# Substitutions in a nanobody designed against a tetratricopeptide repeat protein

The target was a bacterial tetratricopeptide repeat protein.

Target sequence: MSSDDEITREKAMVYFDRAYRRQMDGELGVAIELYKQSIATYPTAEAYTFLGWTYSLMGRIREAIEMCEKAIEVDPTYGNPYNDIGAYLIDQNKWQEAIPWLEKATAAPRYETRQFPYMNLGRAYQNLGQYKTAMQHYQQALTEEPFYLPAHWALTALLGKMS

Starting nanobody, numbered sequentially along the chain: QWQLVESGGGLVQAGGSLRLSCTASGFTIRGFVLGWYRQTAGNEREWVALILTDGTAKYADSVKGRFTISRDNAKNTVYLQMNSLKPEDTAVYYCTAALSLSYTHSVRYWGQGTPVTVSS

This is the structural model for those sequences.
């Protein structure tokens, strides 16, 4: 990486960090513009993914998916946008369609929060009526992150239904 | 700007008690799972306790029966009551807040830590 690329990437990360802080403060419109400035400076899969996440918080699901697709074009080994597409499809009641995206997320080489795709596989299979399969995925989410309490709640609720 | 601030740490003799507090500013704790971790020099942070949004509490085996976690959403504060303290409880205690209903991204805040020393 040249020194010019390193400087440009560092500048883009400043915009990215600012966007994230404004998003966490609930200033979603400001966050969107700062993520766009990050991308215009140096495109990263992370900035596209988080821009998409910000759109999803505003209910703009189509735009959220489009940004995840651009993230995949930048770095197809980054798992987060595959998970997010799956989660957004679940929000649209497209459970069957979500599954292949989520499976790609579980297998992605660069991904650190694997509790999410296992949780979302559980949600998709549960909504499809495949409760045993859903339970196995919720259990796997807890293996990835024992502190991840949505999976605890989902398992408890599902065990009550299967009894 | 978000912030978690611990207080209540200090020096106490074995068998004694301390109450840790952690107050959030810049966000409301209502939607978060709250917890405490502790860390000794040269080791990874060790989970101590957590409390769900509905008030359900869970504890590490090493502290069960001695520690109690509670939350006060109106004061934006989580507490850790530590009784029957042992020298093994000596550590820097960190509070943490994790968004309970995220299916896409982790949102987790950490406090700065408050030291607790239990002398024999």
């Amino acid at each position: 990486m040249s020194s010019d690329d390193e400087i440009t990437r560092e500048k883009a990360m400043v915009y990215f960090d600012r966007a994230y802080r404004r998003q966490m403060d609930g200033e979603l419109g400001v966050a969107i513009e700062l993520y766009k400035q990050s991308i215009a400076t140096y495109p990263t899969a992370e900035a596209y993914t988080f821009l998409g996440w910000t759109y999803s918080l505003m209910g703009r699901i189509r735009e959220a998916i489009e940004m995840c697709e651009k993230a995949i074009e930048v770095d197809p080994t980054y798992g987060n946008p595959y998970n997010d597409i799956g989660a957004y499809l679940i929000d649209q009641n497209k459970w069957q369609e979500a599954i292949p995206w989520l499976e790609k997320a579980t297998a992605a080489p660069r991904y650190e929060t694997r509790q999410f795709p296992y949780m979302n596989l559980g949600r998709a299979y549960q909504n499809l009526g495949q409760y045993k399969t859903a339970m196995q995925h919720y259990q796997q989410a807890l293996t990835e992150e024992p502190f991840y309490l949505p999976a605890h709640w989902a398992l408890t609720a599902l065990l009550g239904k299967m009894s | 700007q978000w912030q978690l601030v611990e207080s209540g740490g200090g020096l106490v003799q074995a068998g004694g008690s301390l109450r840790l507090s952690c107050t959030a500013s810049g966000f409301t704790i209502r939607g978060f799972v709250l917890g405490w971790y502790r860390q000794t020099a040269g080791n990874e942070r060790e989970w101590v306790a957590l409390i769900l949004t509905d008030g359900t509490a869970k504890y590490a085996d090493s502290v069960k029966g001695r520690f109690t976690i509670s939350r006060d959403n109106a004061k934006n504060t989580v507490y850790l009551q530590m009784n029957s303290l042992k020298p093994e409880d000596t550590a820097v205690y960190y509070c943490t807040a994790a968004l309970s209903l995220s299916y896409t991204h982790s949102v987790r805040y950490w406090g700065q830590g408050t030291p607790v020393t239990v002398s024999s």

All structures and effects described here came from computation rather than experiment.

## The CDR3 and CDR2 loops

The first variant carried leucine in place of His105 in the binder's CDR3. The starting design, which served as the initial baseline, could not be placed reliably on the target, so the histidine had no assignable contacts. The variant's predicted engagement with the target faded. Its placement was also uncertain, leaving no contacts to explain the decline, and His105 was retained.

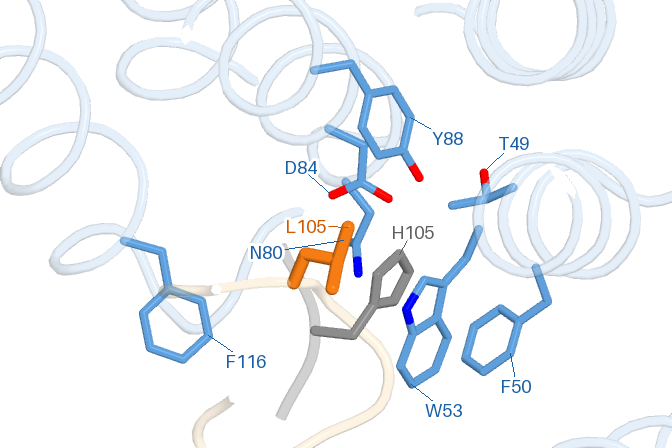
Leucine (orange) in place of binder His105 (gray), with target residues in blue, including Phe50, Trp53 and Asp84. Only one of the repeated predictions is pictured each time, with dashes for its possible hydrogen bonds; the text follows the consensus of the predictions, so the two can differ.

The next variant had arginine in place of Tyr103, another CDR3 residue without defined partners in the baseline. Computed affinity turned out lower. The arginine variant had no dependable binding mode either, so the cost of exchanging an aromatic ring for a flexible cation could not be traced to any contact. The baseline was unchanged.

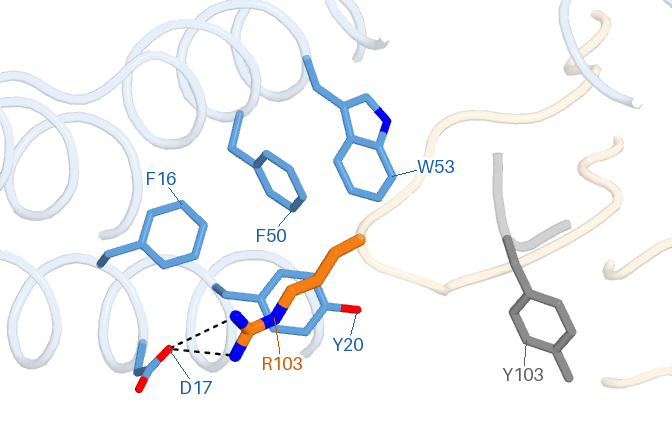
Arginine in place of binder Tyr103, with the old binder superposed on the new pose and target Phe16, Asp17, Tyr20, Phe50 and Trp53 shown.

Tyrosine in place of Lys58 in CDR2 was combined with arginine in place of Leu99 in CDR3, neither original residue having assignable contacts. The pair was flagged for a predicted gain in affinity and became the baseline. The binder now adopted a defined pose, in which its Tyr58 lay against target His152 while Arg99 made no consistent contact with the target. Packing between the two rings may have helped to settle the complex, but an indirect effect of Arg99 on CDR3 was also possible, and neither substitution was tested alone.

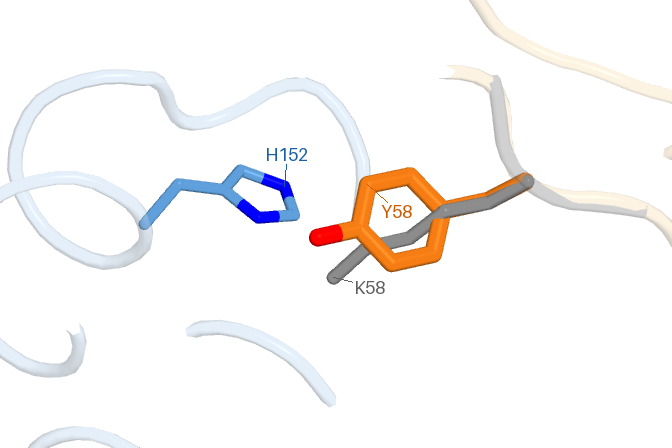
Tyrosine in place of binder Lys58 beside target His152, with the old binder superposed on the new pose.

Valine was then introduced in place of Ser106, a CDR3 residue that only grazed target Gln115 and Phe116. The calculations read this as a loss for binding, and serine was kept. The variant no longer held a reliable pose. Such marginal contacts explained little, although a β-branched, nonpolar side chain might have altered the conformation of the loop.

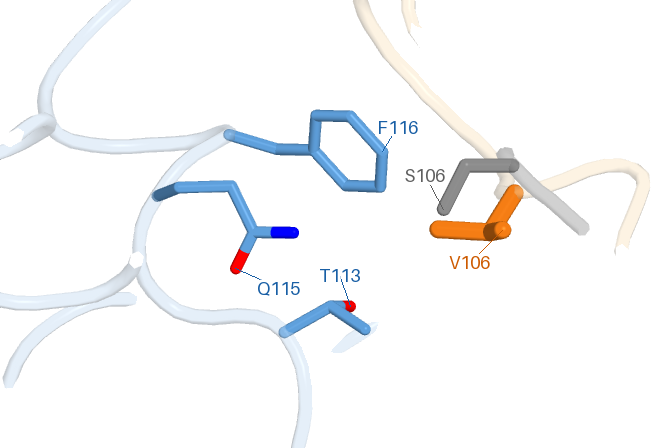
Valine in place of binder Ser106, with target Thr113, Gln115 and Phe116.

Another variant carried tryptophan in place of Tyr58, the CDR2 residue resting on target His152. When the binder took on this substitution, its predicted engagement was severely impaired. The complex could no longer be modelled with confidence, suggesting that aromatic character was not sufficient and that the larger indole fitted poorly where a single ring had been accommodated. Tyr58 remained in the baseline.

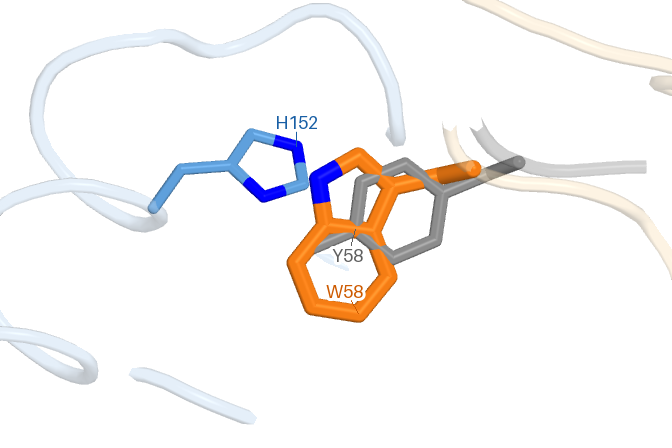
Tryptophan in place of binder Tyr58, with target His152.

## CDR3 against the target helices

Arginine was tested in place of His105, which in the current baseline packed against target Phe50 and Trp53. The variant's modelled engagement intensified, and it became the baseline. Arg105 preserved both aromatic contacts and added a salt bridge to target Asp84. Arginine probably suited this mixed site because its long side chain could lie along the rings while presenting a positive charge to the carboxylate, whereas histidine is shorter and mostly uncharged at neutral pH.

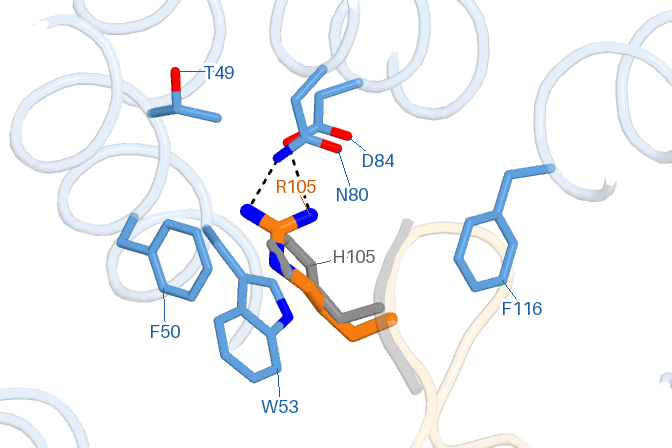
Arginine in place of binder His105, with target residues including Phe50, Trp53 and Asp84.

Asparagine was next put in place of Tyr103, which by now contacted target Met119 and Arg123 and formed a backbone hydrogen bond with target Asn120. Predicted affinity turned out much lower, and the tyrosine was retained. No reliable pose was obtained. Although a backbone hydrogen bond does not in itself require a particular side chain, the short, polar amide probably could not replace the broad surface that the ring offered to the methionine and arginine.

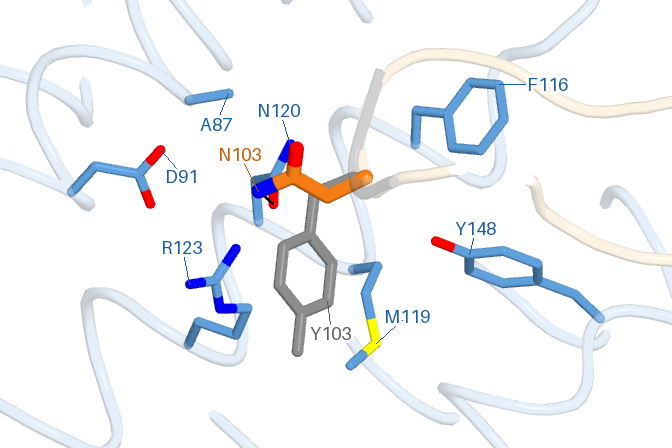
Asparagine in place of binder Tyr103, with target residues including Met119, Asn120 and Arg123.

## The surfaces around target Phe147 and Asp84

In CDR1, valine was introduced in place of Leu34, which made only glancing contact with target Phe147. The substitution registered as a computed affinity gain and was carried into the baseline. Val34 brushed the same phenylalanine just as lightly, so the contacts did not account for the improvement. An effect on the nanobody's own packing, and thus on the position of neighbouring residues, was one possibility.

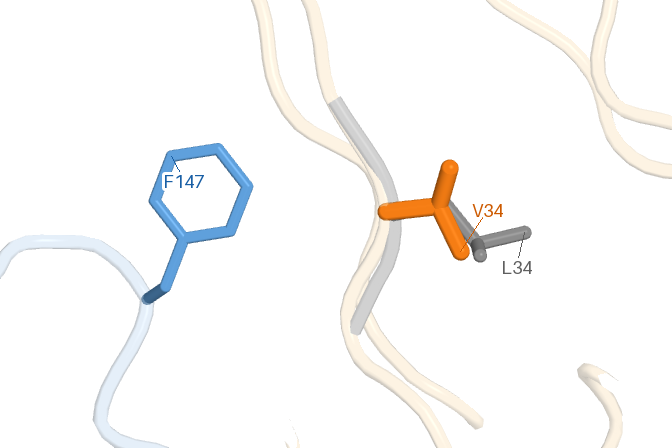
Valine in place of binder Leu34, with target Phe147.

The following variant combined histidine in place of Leu52 in CDR2 with lysine in place of Arg108 in CDR3. Leu52 had rested against target Leu149 and His152, while Arg108 had formed a salt bridge with target Glu145 and leaned on target Phe147. By prediction, the pair amounted to a large loss for binding, and neither substitution was kept.

His52 retained the leucine's partners, and binder Tyr58 gained a hydrogen bond to target His152. Lys108 preserved the salt bridge but lost the contact with Phe147. The decline may have reflected removal of the flat guanidinium group from that ring, placement of a polar imidazole against target Leu149, or both.

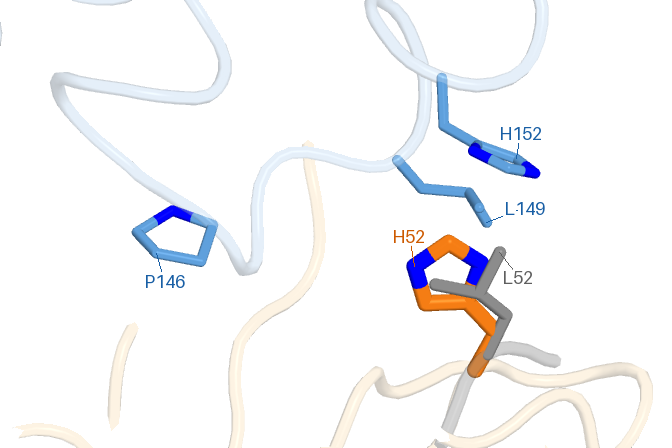
Histidine in place of binder Leu52, with target Pro146, Leu149 and His152.

Isoleucine in place of Leu50 was then paired with tyrosine in place of Arg105. Leu50, in CDR2, had contacted target Pro146 and Phe147, and Arg105 had engaged target Phe50, Trp53 and Asp84. With both substitutions, the binder's expected engagement was greatly impaired, and the baseline stood. The variant could not be positioned with confidence. Tyrosine lacked the charge for the salt bridge, and the branching of isoleucine may have disturbed packing on the target loop, but the two effects could not be separated.

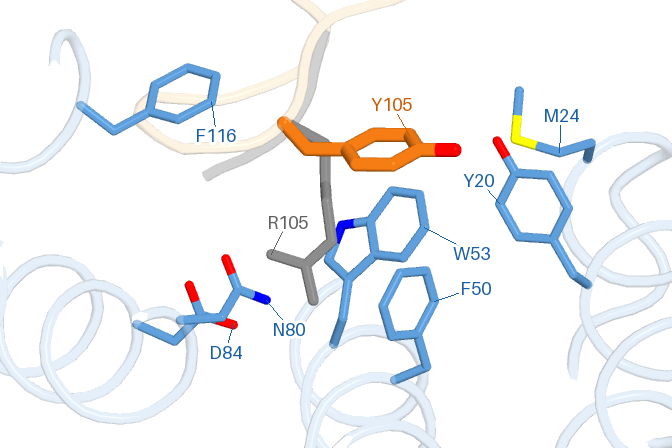
Tyrosine in place of binder Arg105, with the variant superposed on the earlier pose and target residues including Phe50, Trp53 and Asp84.

Histidine was restored in place of Arg105, the residue spanning target Phe50, Trp53 and Asp84, this time in the background containing Val34. The variant's predicted engagement weakened, and arginine was retained. His105 still touched both aromatic residues and also packed against and hydrogen-bonded to target Tyr20, while binder Thr104 picked up a contact with target Tyr88. The salt bridge was absent, however, suggesting that the charge pair was worth more than the added contacts.

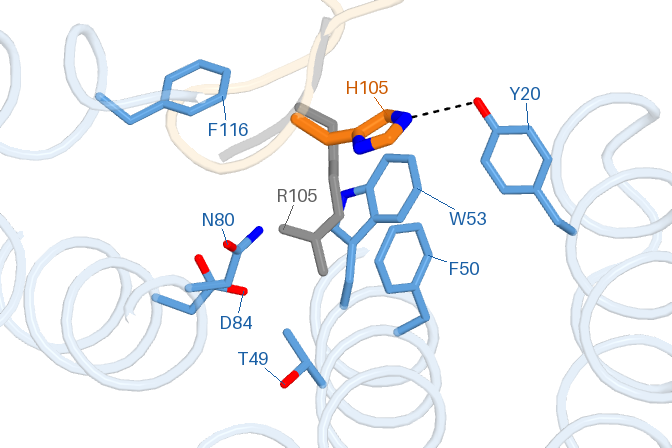
Histidine in place of binder Arg105, with target residues including Tyr20, Phe50, Trp53 and Asp84.

A further variant carried leucine in place of Val33 in CDR1 and phenylalanine in place of Leu50 in CDR2. Val33 had lain against target Phe147 and Leu149, and Leu50 against target Pro146 and Phe147. Modelled affinity turned out far lower, and both substitutions were discarded. No well-defined complex remained. Enlarging two side chains that converged on the same target phenylalanine probably crowded the site, although either alone might have been responsible.

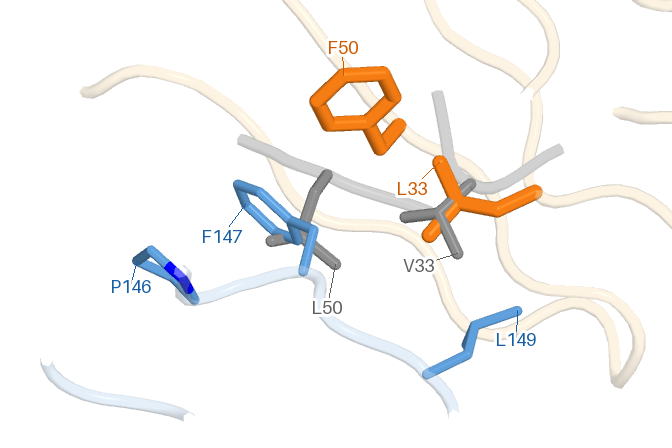
Leucine in place of binder Val33 and phenylalanine in place of binder Leu50, with target Pro146, Phe147 and Leu149.

Methionine was examined in place of Thr96, which touched target Phe147 from the base of CDR3. It was flagged for a large predicted loss of affinity, and threonine stayed. The binding mode became uncertain, plausibly because the longer side chain intruded on the space occupied by the target ring.

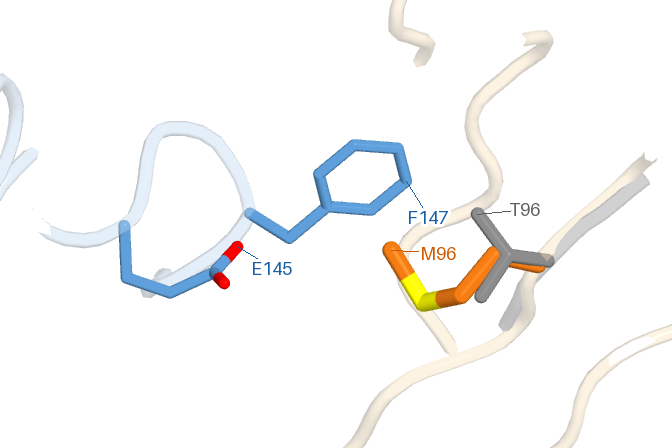
Methionine in place of binder Thr96, with the variant superposed on the earlier pose and target Glu145 and Phe147 shown.

In CDR2, lysine was put in place of Thr53, which sat against target Leu149. The calculations indicated a major loss for binding, and the baseline was unchanged. The variant had no trustworthy pose from which to read contacts. A long, charged side chain was probably a poor substitute for compact threonine beside a nonpolar leucine.

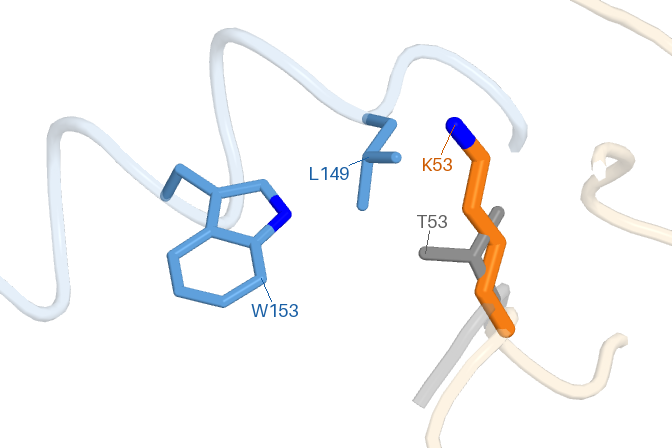
Lysine in place of binder Thr53, with target Leu149 and Trp153.

Serine in place of Thr96 was combined with tyrosine in place of Arg105. The threonine had contacted target Phe147, and the arginine had paired with target Asp84 while lying on target Phe50 and Trp53. Once the binder took on both substitutions, its predicted engagement was sharply impaired, and neither was adopted. The pose was again unreliable. Serine removed a methyl group that may have supported packing, and tyrosine removed the positive charge. Both variants containing Tyr105 fared badly, consistent with a role for the salt bridge, but neither isolated that substitution.

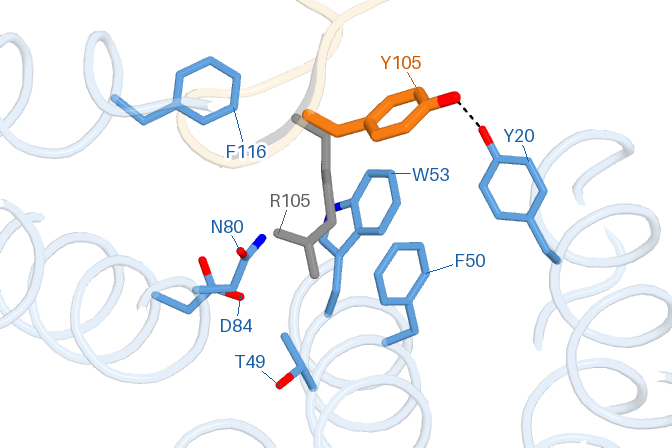
Tyrosine in place of binder Arg105, with target residues including Phe50, Trp53, Asn80 and Asp84.

## The whole interface

The best design carried valine in place of Leu34, tyrosine in place of Lys58, arginine in place of Leu99 and arginine in place of His105. Its predicted binding was far better than that of the starting nanobody, and its interface was modelled with moderate confidence.

Final sequence: QWQLVESGGGLVQAGGSLRLSCTASGFTIRGFVVGWYRQTAGNEREWVALILTDGTAYYADSVKGRFTISRDNAKNTVYLQMNSLKPEDTAVYYCTAARSLSYTRSVRYWGQGTPVTVSS

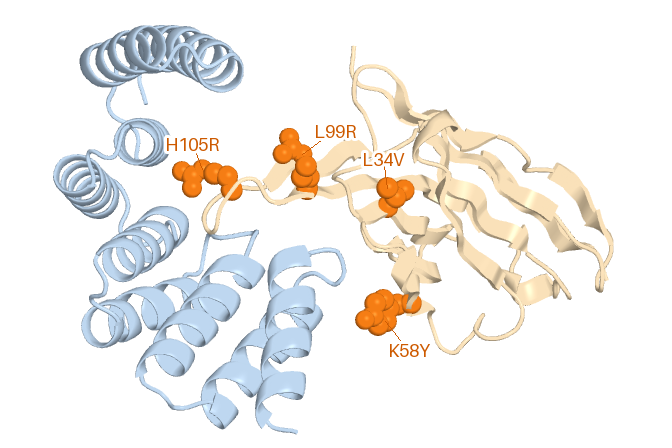
The final complex, with the target in pale blue, the binder in pale orange and the side chains that differ from the start as orange spheres.

The predictions favored a binder that closely surrounded target Phe147 and its neighbours. Binder Val33, Leu50, Thr96 and Ala98 met that ring together with framework Tyr37 and Trp47, while Arg108 both touched it and paired with target Glu145. Alongside, binder Leu52 and Thr53 covered target Leu149, and Tyr58 supplied a single aromatic ring for target His152. Valine was preferred to leucine at binder position 34 for reasons the contacts did not reveal, and the contribution of Arg99 remained unresolved.

On the helical surface facing CDR3, the predictions favored tyrosine at binder position 103, against target Met119 and Arg123, and arginine at position 105, where one side chain could both pack against target Phe50 and Trp53 and pair with target Asp84. They argued against added bulk around target Phe147, lysine at binder position 53, tryptophan at 58, a small polar residue at 103, loss of the charge at 105 and valine at 106. Histidine at 52 and lysine at 108 were disfavored as a pair, even though most of their contacts survived.